# Changing a minibinder against a Roadblock/LAMTOR2 domain

Our target is a Roadblock/LAMTOR2 domain-containing protein from Rotaria sp. Silwood1.

Target sequence: MLKPKALSEVLAQVTNGGIQSTVLLTRDGALLAYSGFEAKDAKIIAAMASSIFAAHQRVRQTPGSALPHSIVGSGDLNMILLDAEEGKMAIASVATQLVCMVAKTNVQLGMLKAKMDALSSYLQEPLRQVSQSNN

Starting binder: GAIIKRESVIFIEDGEEVILDIIRVYDLDTGETFTVIPEMKLKNPTEEEIEKALEILKKSLEEAVNVLLENPEYYKKLKELGRKKKNQ

Predicted starting complex, target first:
Amino acid sequence: MLKPKALSEVLAQVTNGGIQSTVLLTRDGALLAYSGFEAKDAKIIAAMASSIFAAHQRVRQTPGSALPHSIVGSGDLNMILLDAEEGKMAIASVATQLVCMVAKTNVQLGMLKAKMDALSSYLQEPLRQVSQSNN
Amino acid sequence: GAIIKRESVIFIEDGEEVILDIIRVYDLDTGETFTVIPEMKLKNPTEEEIEKALEILKKSLEEAVNVLLENPEYYKKLKELGRKKKNQ
């Protein structure tokens, strides 16, 4: 069983090298764990990430937009990158939750993608266990 | 309004087809620029399935861009957070 404090410690380990904040959230935008910024900013990050990702998910769930399961590779990992010139964001789906990273502009998008891929791979099983045991 | 330029990039990573759909947006109302890049990974897709995936990404991208155009405070806040220094 994975504890919320352990999740925050994992997020803290990756919140470096230009990664300003890492946030774990529900798909509805509720903050589950965070590192880097204070809770006020983390909640704003969660709200932004969920709004942007929800738009993406609505399209993928639309009838006629389905792809065969046989070709969905690592497709349970969905990612959106955002570059606003002075700040960058990565949003990824891991198990049934969302993870979001906010980075300084000097972090290359390829590096941000790589860091998110690594974190998502690490969190996949712990978050799957939380989802299965969730009340 | 907005001025929008789209580019799709497909490559192989760890034995999977990775599709990145890259949209660069200039928001005519705010004068700001942002880029949105949704990702999809597929195993051994046919050409038809790749075309279907590109259509799904296009629609997904349009919806995500609309969220950002309707809520310009989002990418403006991201700029602020990107410049912000964390507490020591």
């Amino acid at each position: 069983m994975l504890k919320p404090k352990a999740l925050s410690e994992v997020l803290a380990q990756v919140t470096n090298g230009g990664i300003q904040s890492t946030v774990l959230l529900t798909r509805d935008g509720a903050l589950l764990a965070y590192s880097g910024f204070e809770a006020k900013d983390a909640k704003i990050i969660a709200a932004m990430a969920s709004s942007i990702f929800a738009a993406h998910q609505r399209v993928r769930q639309t009838p006629g937009s389905a792809l065969p399961h046989s070709i969905v590779g690592s497709g349970d990992l969905n990612m959106i990158l955002l570059d606003a010139e002075e700040g960058k964001m990565a949003i990824a789906s891991v198990a049934t939750q969302l993870v979001c990273m906010v980075a300084k502009t000097n972090v290359q998008l390829g590096m941000l993608k790589a860091k998110m891929d690594a974190l998502s791979s690490y969190l996949q099983e712990p978050l799957r266990q939380v989802s299965q045991s969730n009340n | 309004g907005a001025i929008i330029k789209r580019e799709s990039v497909i490559f192989i990573e760890d034995g999977e087809e990775v599709i990145l759909d890259i949209i660069r947006v200039y928001d005519l109302d705010t004068g700001e620029t942002f880029t949105v890049i949704p990702e999809m990974k597929l195993k051994n897709p046919t050409e038809e399935e790749i075309e279907k995936a590109l259509e799904i990404l296009k629609k997904s991208l349009e919806e995500a861009v609309n969220v950002l155009l309707e809520n310009p405070e989002y990418y403006k806040k991201l700029k602020e957070l990107g410049r912000k220094k964390k507490n020591q």

The structures and effects we discuss are computed predictions, plausible but never measured.

## Phe34Val, Val36Asn, Lys79Ala

The predicted affinity of this mutant falls far below that of the reference, for now our starting binder. Originally, Phe34 rests on target Leu82, Val36 grazes target residues 80 to 82, and Lys79 meets target Ala84 and Glu86. The mutant cannot be placed reliably, so we have no new contacts to read. Lost hydrophobic surface is one possible cause.

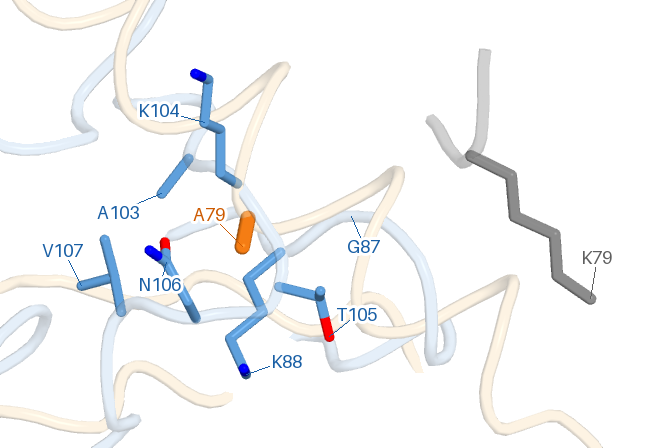
Lys79Ala, overlaid on the earlier pose near target Gly87, Lys88 and Lys104, with the old side chain gray, the new one orange and the target blue. Here and below, any dashes link polar atoms that lie close in one sampled model; the text counts only contacts that most of the models share.

## Ile56Ser, Lys59Arg, Leu81Ile

Our predicted verdict here is a badly impaired binder. Ser56 keeps target Leu67 but loses Ser65, and Arg59 only brushes target Val59, where lysine lay against it. Ile81 trades target Asp41 and Ile45 for Gln20 and residues 102 to 104, so branching near the backbone may suit this spot poorly.

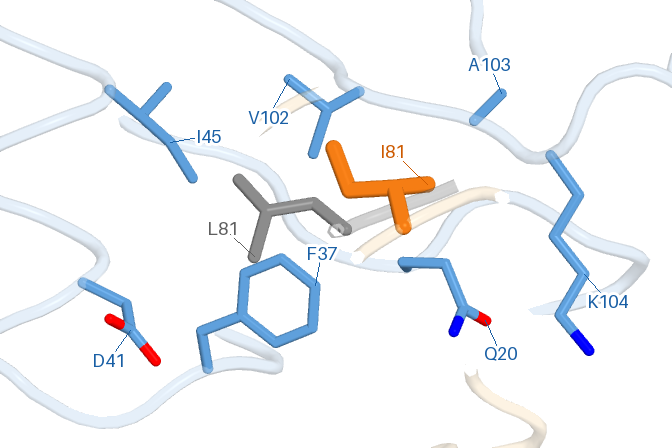
Leu81Ile among target Phe37, Asp41, Ile45 and Val102.

## Ile37Phe, Lys52Trp, Lys77Met

This mutant is predicted to bind much more loosely than the reference. Phe37 keeps its backbone bond to target Leu81 and also reaches target Leu109. Trp52 finds target Arg60 and Pro68 but gives up lysine's hydrogen bond to the backbone of target Gly64. Met77 adds target Ile45 and forfeits a salt bridge to target Asp41. The extra greasy contact apparently fails to compensate.

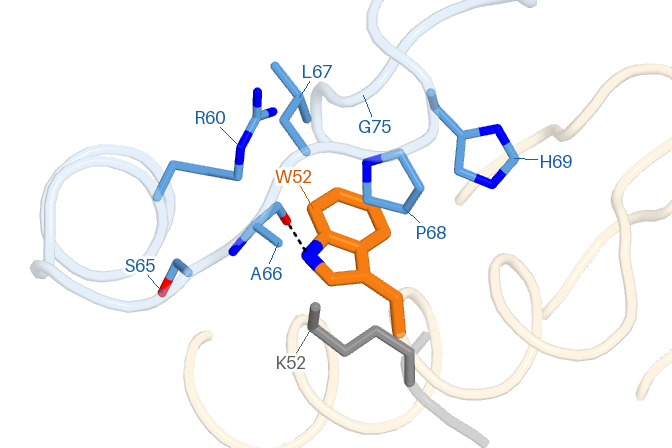
Lys52Trp beside target Arg60, Leu67 and Pro68.

## Glu39Lys, Val67Ala, Leu81Phe

The predicted effect on binding is strongly detrimental, and no dependable pose emerges. In the reference, Glu39 forms a salt bridge with target Lys113, Val67 touches target Ser51, and Leu81 sits against target Phe37, Asp41 and Ile45. Charge reversal, shrinkage and crowding are all suspects.

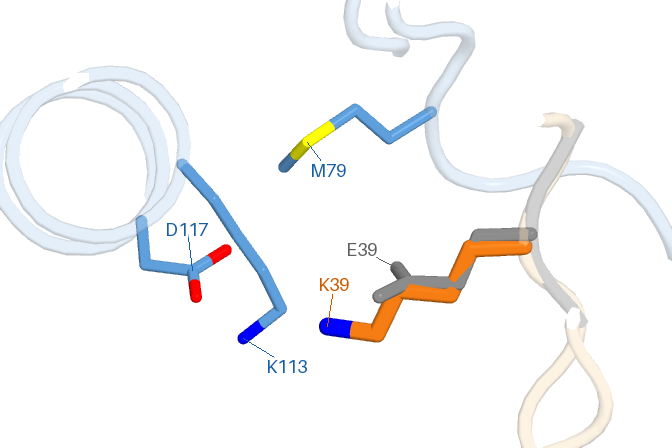
Glu39Lys with target Met79, Lys113 and Asp117.

## Ile37Val, Glu39Asp, Tyr74Trp

With these changes, computed affinity trails the reference by a wide margin. The shorter Val37 and Asp39 keep their backbone bonds but stop packing against target Leu81 and Met79, respectively. Trp74 still covers target Met48 and Ser51, without tyrosine's hydrogen bond to that serine. The salt bridge to target Lys113 survives, so it seems insufficient by itself.

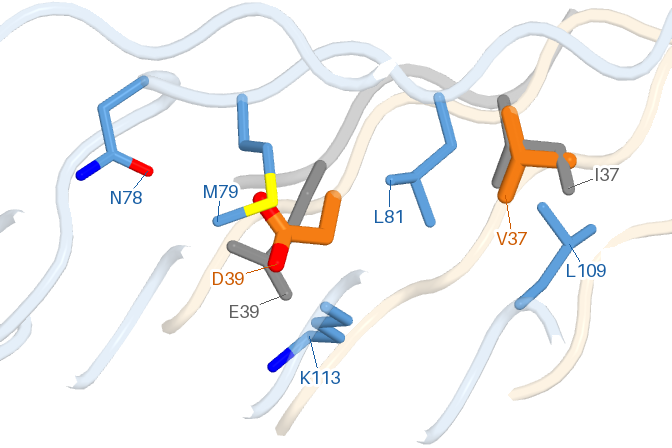
Glu39Asp and Ile37Val facing target Met79, Leu81 and Lys113.

## Thr33Asn, Pro38Leu, Lys85Tyr

Here we predict an improved binder, and all three changes enter the reference. Asn33 adds a hydrogen bond to target Glu85. Leu38 settles against target Leu77 and Ile80, where proline made only glancing contact. Tyr85 replaces a largely idle lysine, lying against target Phe37 and hydrogen-bonding to target Gln20, Glu38 and Asp41. Any of these could contribute.

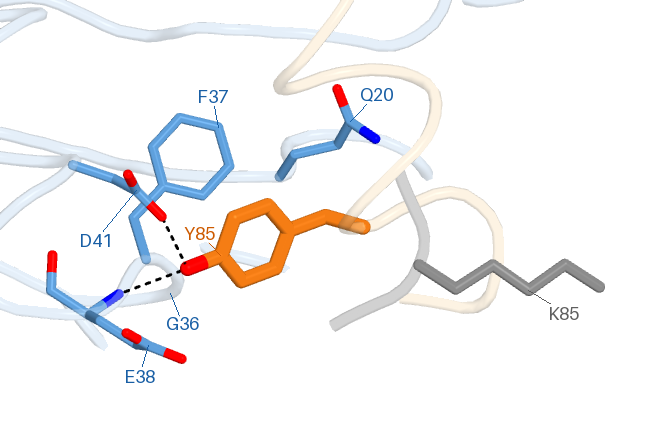
Lys85Tyr near target Gln20, Phe37, Glu38 and Asp41.

## Ser8Pro, Glu16Leu, Tyr75Val

This mutant is predicted to bind more tightly than the reference and replaces it, carrying all three changes forward. Position 8 makes no lasting target contact either way, and Val75 mostly withdraws from target Ala84. Leu16, however, meets target Val72, which glutamate did not. Binder Lys41 now pairs its backbone with that valine, and binder Met40 gains target Ile71 and Leu77. We can infer a better-seated target loop, without crediting a single change.

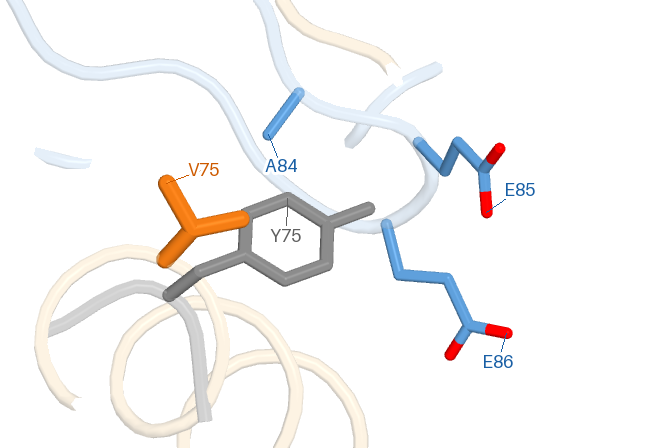
Tyr75Val beside target Ala84, Glu85 and Glu86.

## Leu38Val, Lys43Phe, Leu78Asp

The modelled effect on binding is detrimental. Val38 retains target Leu77 and Ile80, while Phe43 loses the backbone bond to target Ser70. Leu78 was nestled against target Leu82, Gly87 and Met89, whereas aspartate only skims the area. A charge on this largely nonpolar patch is probably costly.

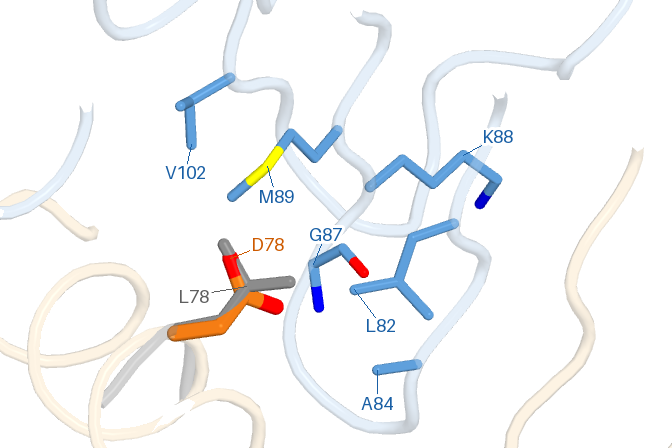
Leu78Asp against target Leu82, Gly87 and Met89.

## Ile37Val, Leu42Gln, Ser60Ile

The affinity predicted for this mutant is below that of the reference. This time Val37 keeps both its bond and its packing with target Leu81. The polar Gln42 abandons target Pro68, Ser70 and Ile71, which may loosen the loop. Ile60 gains target Val59 but cannot make serine's hydrogen bond to target His56.

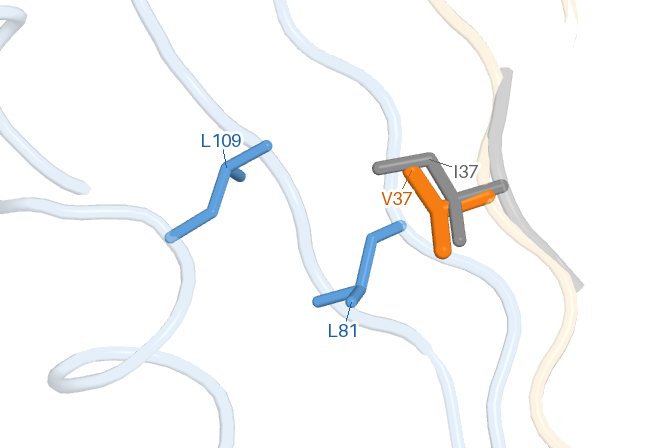
Ile37Val with target Leu81 and Leu109.

## Ile37Met, Glu39Ile, Lys77Leu

The prediction is an impaired binder. Met37 extends beyond target Leu81 to Leu109. Ile39 preserves backbone pairing and lies against target Met79, but loses the salt bridge to target Lys113 and the side-chain bond to target Asn78. Leu77 holds target Ile44 and releases Met48. Hydrophobic contact may be a poor substitute for glutamate's polar bonds.

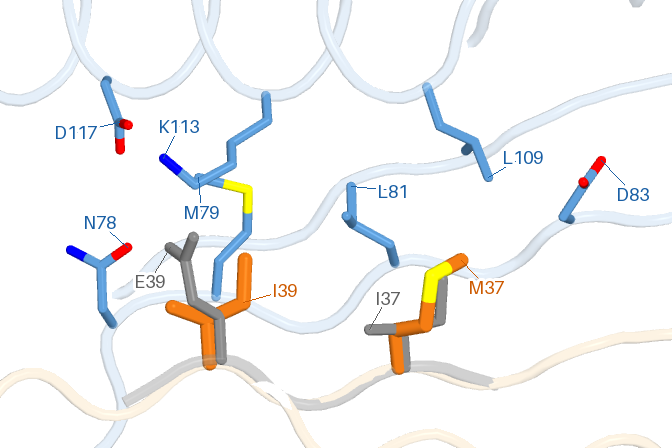
Glu39Ile and Ile37Met near target Met79, Leu81, Leu109 and Lys113.

## Ile56Leu, Leu57Lys, Leu68Gly

We expect far looser binding than with the reference. Leu56 moves from target Ser65 and Leu67 to Arg60, and Lys57 loses a faint contact with target Leu77. Gly68 has no side chain to fill leucine's place against target Ile52 and Leu82, and glycine may also destabilize the binder's first helix.

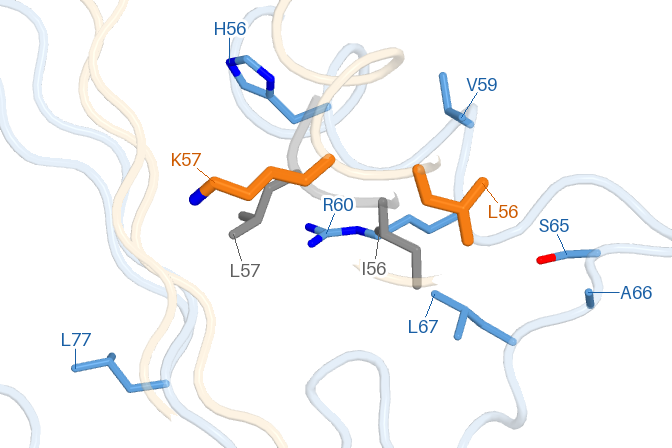
Ile56Leu and Leu57Lys near target Arg60, Ser65, Leu67 and Leu77.

## Ile37Leu, Glu39Val, Lys77Arg

The computed effect on binding is unfavorable. Leu37 reproduces isoleucine's contacts with target Leu81. Val39, like isoleucine before it, keeps the backbone bonds without the salt bridge to target Lys113. Arg77 holds target Met48 and releases Ile44. The binder's grip on target Ile71 and Val72 also shifts, which complicates assigning blame.

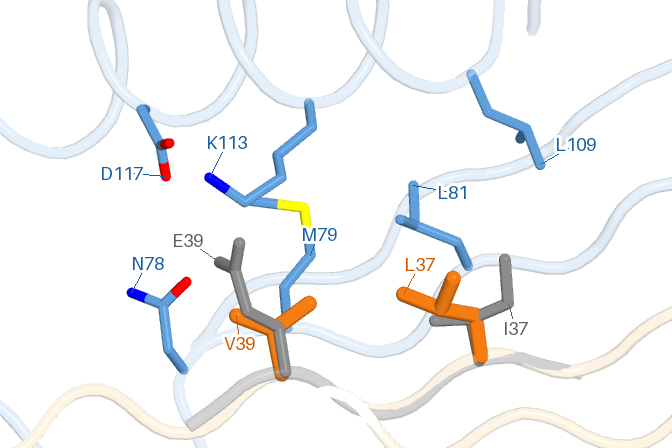
Glu39Val and Ile37Leu beside target Asn78, Met79, Leu81 and Lys113.

## Glu32Ala, Val36Asp, Leu38Ile

The predicted affinity here lags far behind the reference. Ala32 removes a negative charge near target Glu85, which should be welcome. Asp36 hydrogen-bonds to target His56, and Ile38 turns toward that histidine, leaving target Leu77 and Ile80. As with asparagine earlier, a polar residue at 36 may sit badly beside the target's hydrophobic strand.

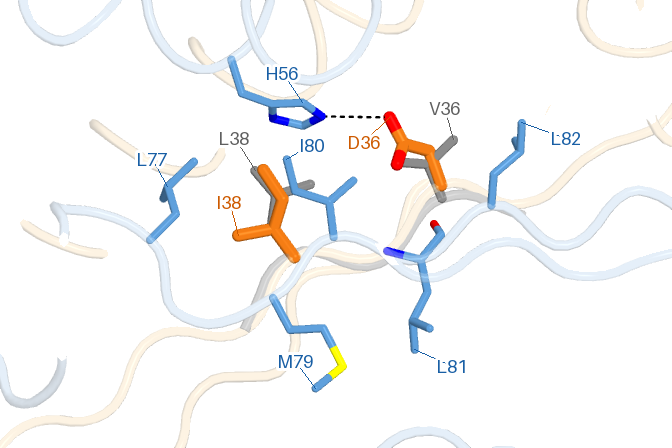
Leu38Ile and Val36Asp around target His56, Leu77, Ile80 and Leu82.

## Asn33Thr, Leu38Met, Tyr85Lys

Our prediction is a roughly equivalent binder, and we keep the reference. Thr33 sits closer against target Glu85, and Met38 preserves the contacts with target Leu77 and Ile80. Lys85 loses tyrosine's whole network, although binder Lys77 regains its salt bridge to target Asp41. Positions 33 and 85 have reverted at no evident cost, hinting that position 38 drove the earlier gain.

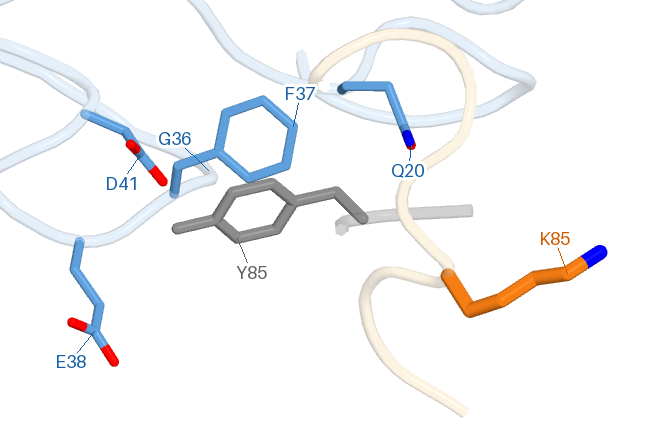
Tyr85Lys near target Gln20, Phe37, Glu38 and Asp41.

## Ile37Glu, Tyr74Phe, Leu81Pro

This mutant is expected to be a much looser binder than the reference. Glu37 keeps target Leu81 and adds a salt bridge to target Lys113. Phe74 retains its packing but lacks the hydroxyl that bonded to target Ser51. Pro81 loses target Asp41 and Ile45, and proline may well distort the binder's second helix.

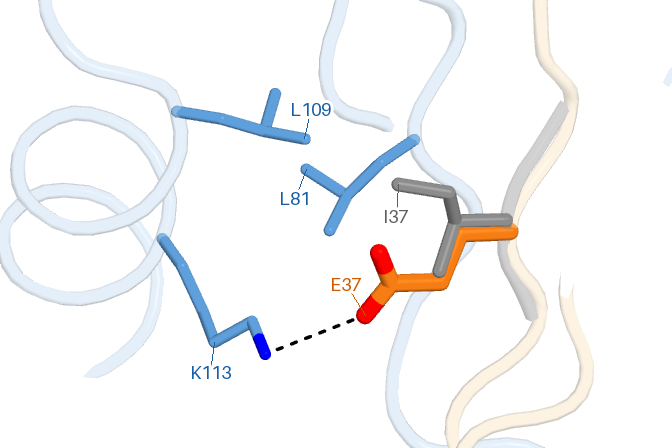
Ile37Glu with target Leu81, Leu109 and Lys113.

## Glu39Lys, Lys41Ala, Tyr85Phe

The predicted effect on binding is detrimental. Lys39 forms a salt bridge with target Asp117 but puts a positive charge beside target Lys113. Ala41 gives up its own bridge to target Asp117 and the backbone pairing with target Val72. Phe85 loses tyrosine's network, but so did lysine without evident harm, so suspicion falls mainly on positions 39 and 41.

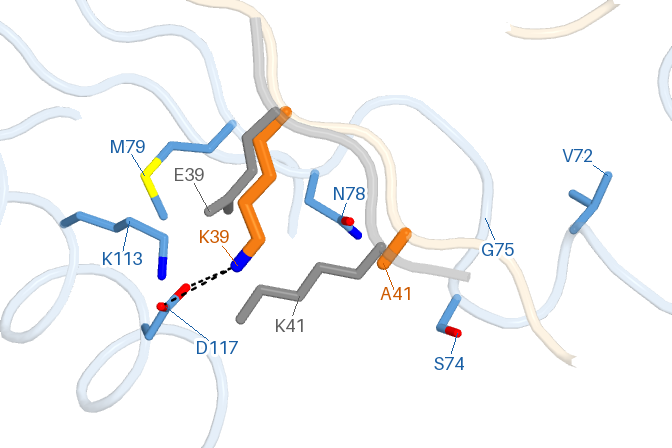
Glu39Lys and Lys41Ala facing target Val72, Asn78, Lys113 and Asp117.

## What this target wants

The best design overall carries Ser8Pro, Glu16Leu, Thr33Asn, Pro38Leu, Tyr75Val and Lys85Tyr. It is predicted to bind far better than the starting binder, with a confidently modelled interface.

Final binder: GAIIKREPVIFIEDGLEVILDIIRVYDLDTGENFTVILEMKLKNPTEEEIEKALEILKKSLEEAVNVLLENPEYVKKLKELGRKYKNQ

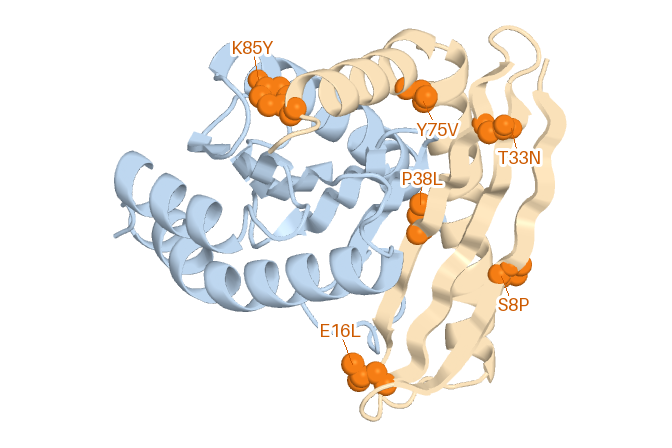
The final complex, with the target pale blue, the binder pale orange and the changed side chains as orange spheres.

Because changes always come in groups, our preferences for single positions are inferences. The predictions favor a binder strand whose backbone, at positions 35, 37 and 39, pairs with target Asp83, Leu81, Met79 and Asn78. Along it they favor Phe34 against target Leu82, nonpolar Val36 and Ile37, and leucine or methionine at 38 for target Leu77 and Ile80. Glu39 and Lys41 complement target Lys113 and Asp117, while hydrophobic Leu16, Met40 and Leu42 hold the target loop around Ile71 and Val72.

On the binder's helices, they favor Ile56 against target Leu67, Leu68 and Leu78 around target Leu82, and Leu81 against target Phe37 and Ile45. Lys52, Ser60 and Tyr74 supply hydrogen bonds to target Gly64, His56 and Ser51, and Lys77 spans target Ile44 and Met48. Tyr85, for all its contacts, appears optional.

The predictions argue against polar or charged side chains at 36, 42 and 78, glycine or proline in the contacting helices, and swapping Ile37, Glu39 or Leu81, even for close relatives.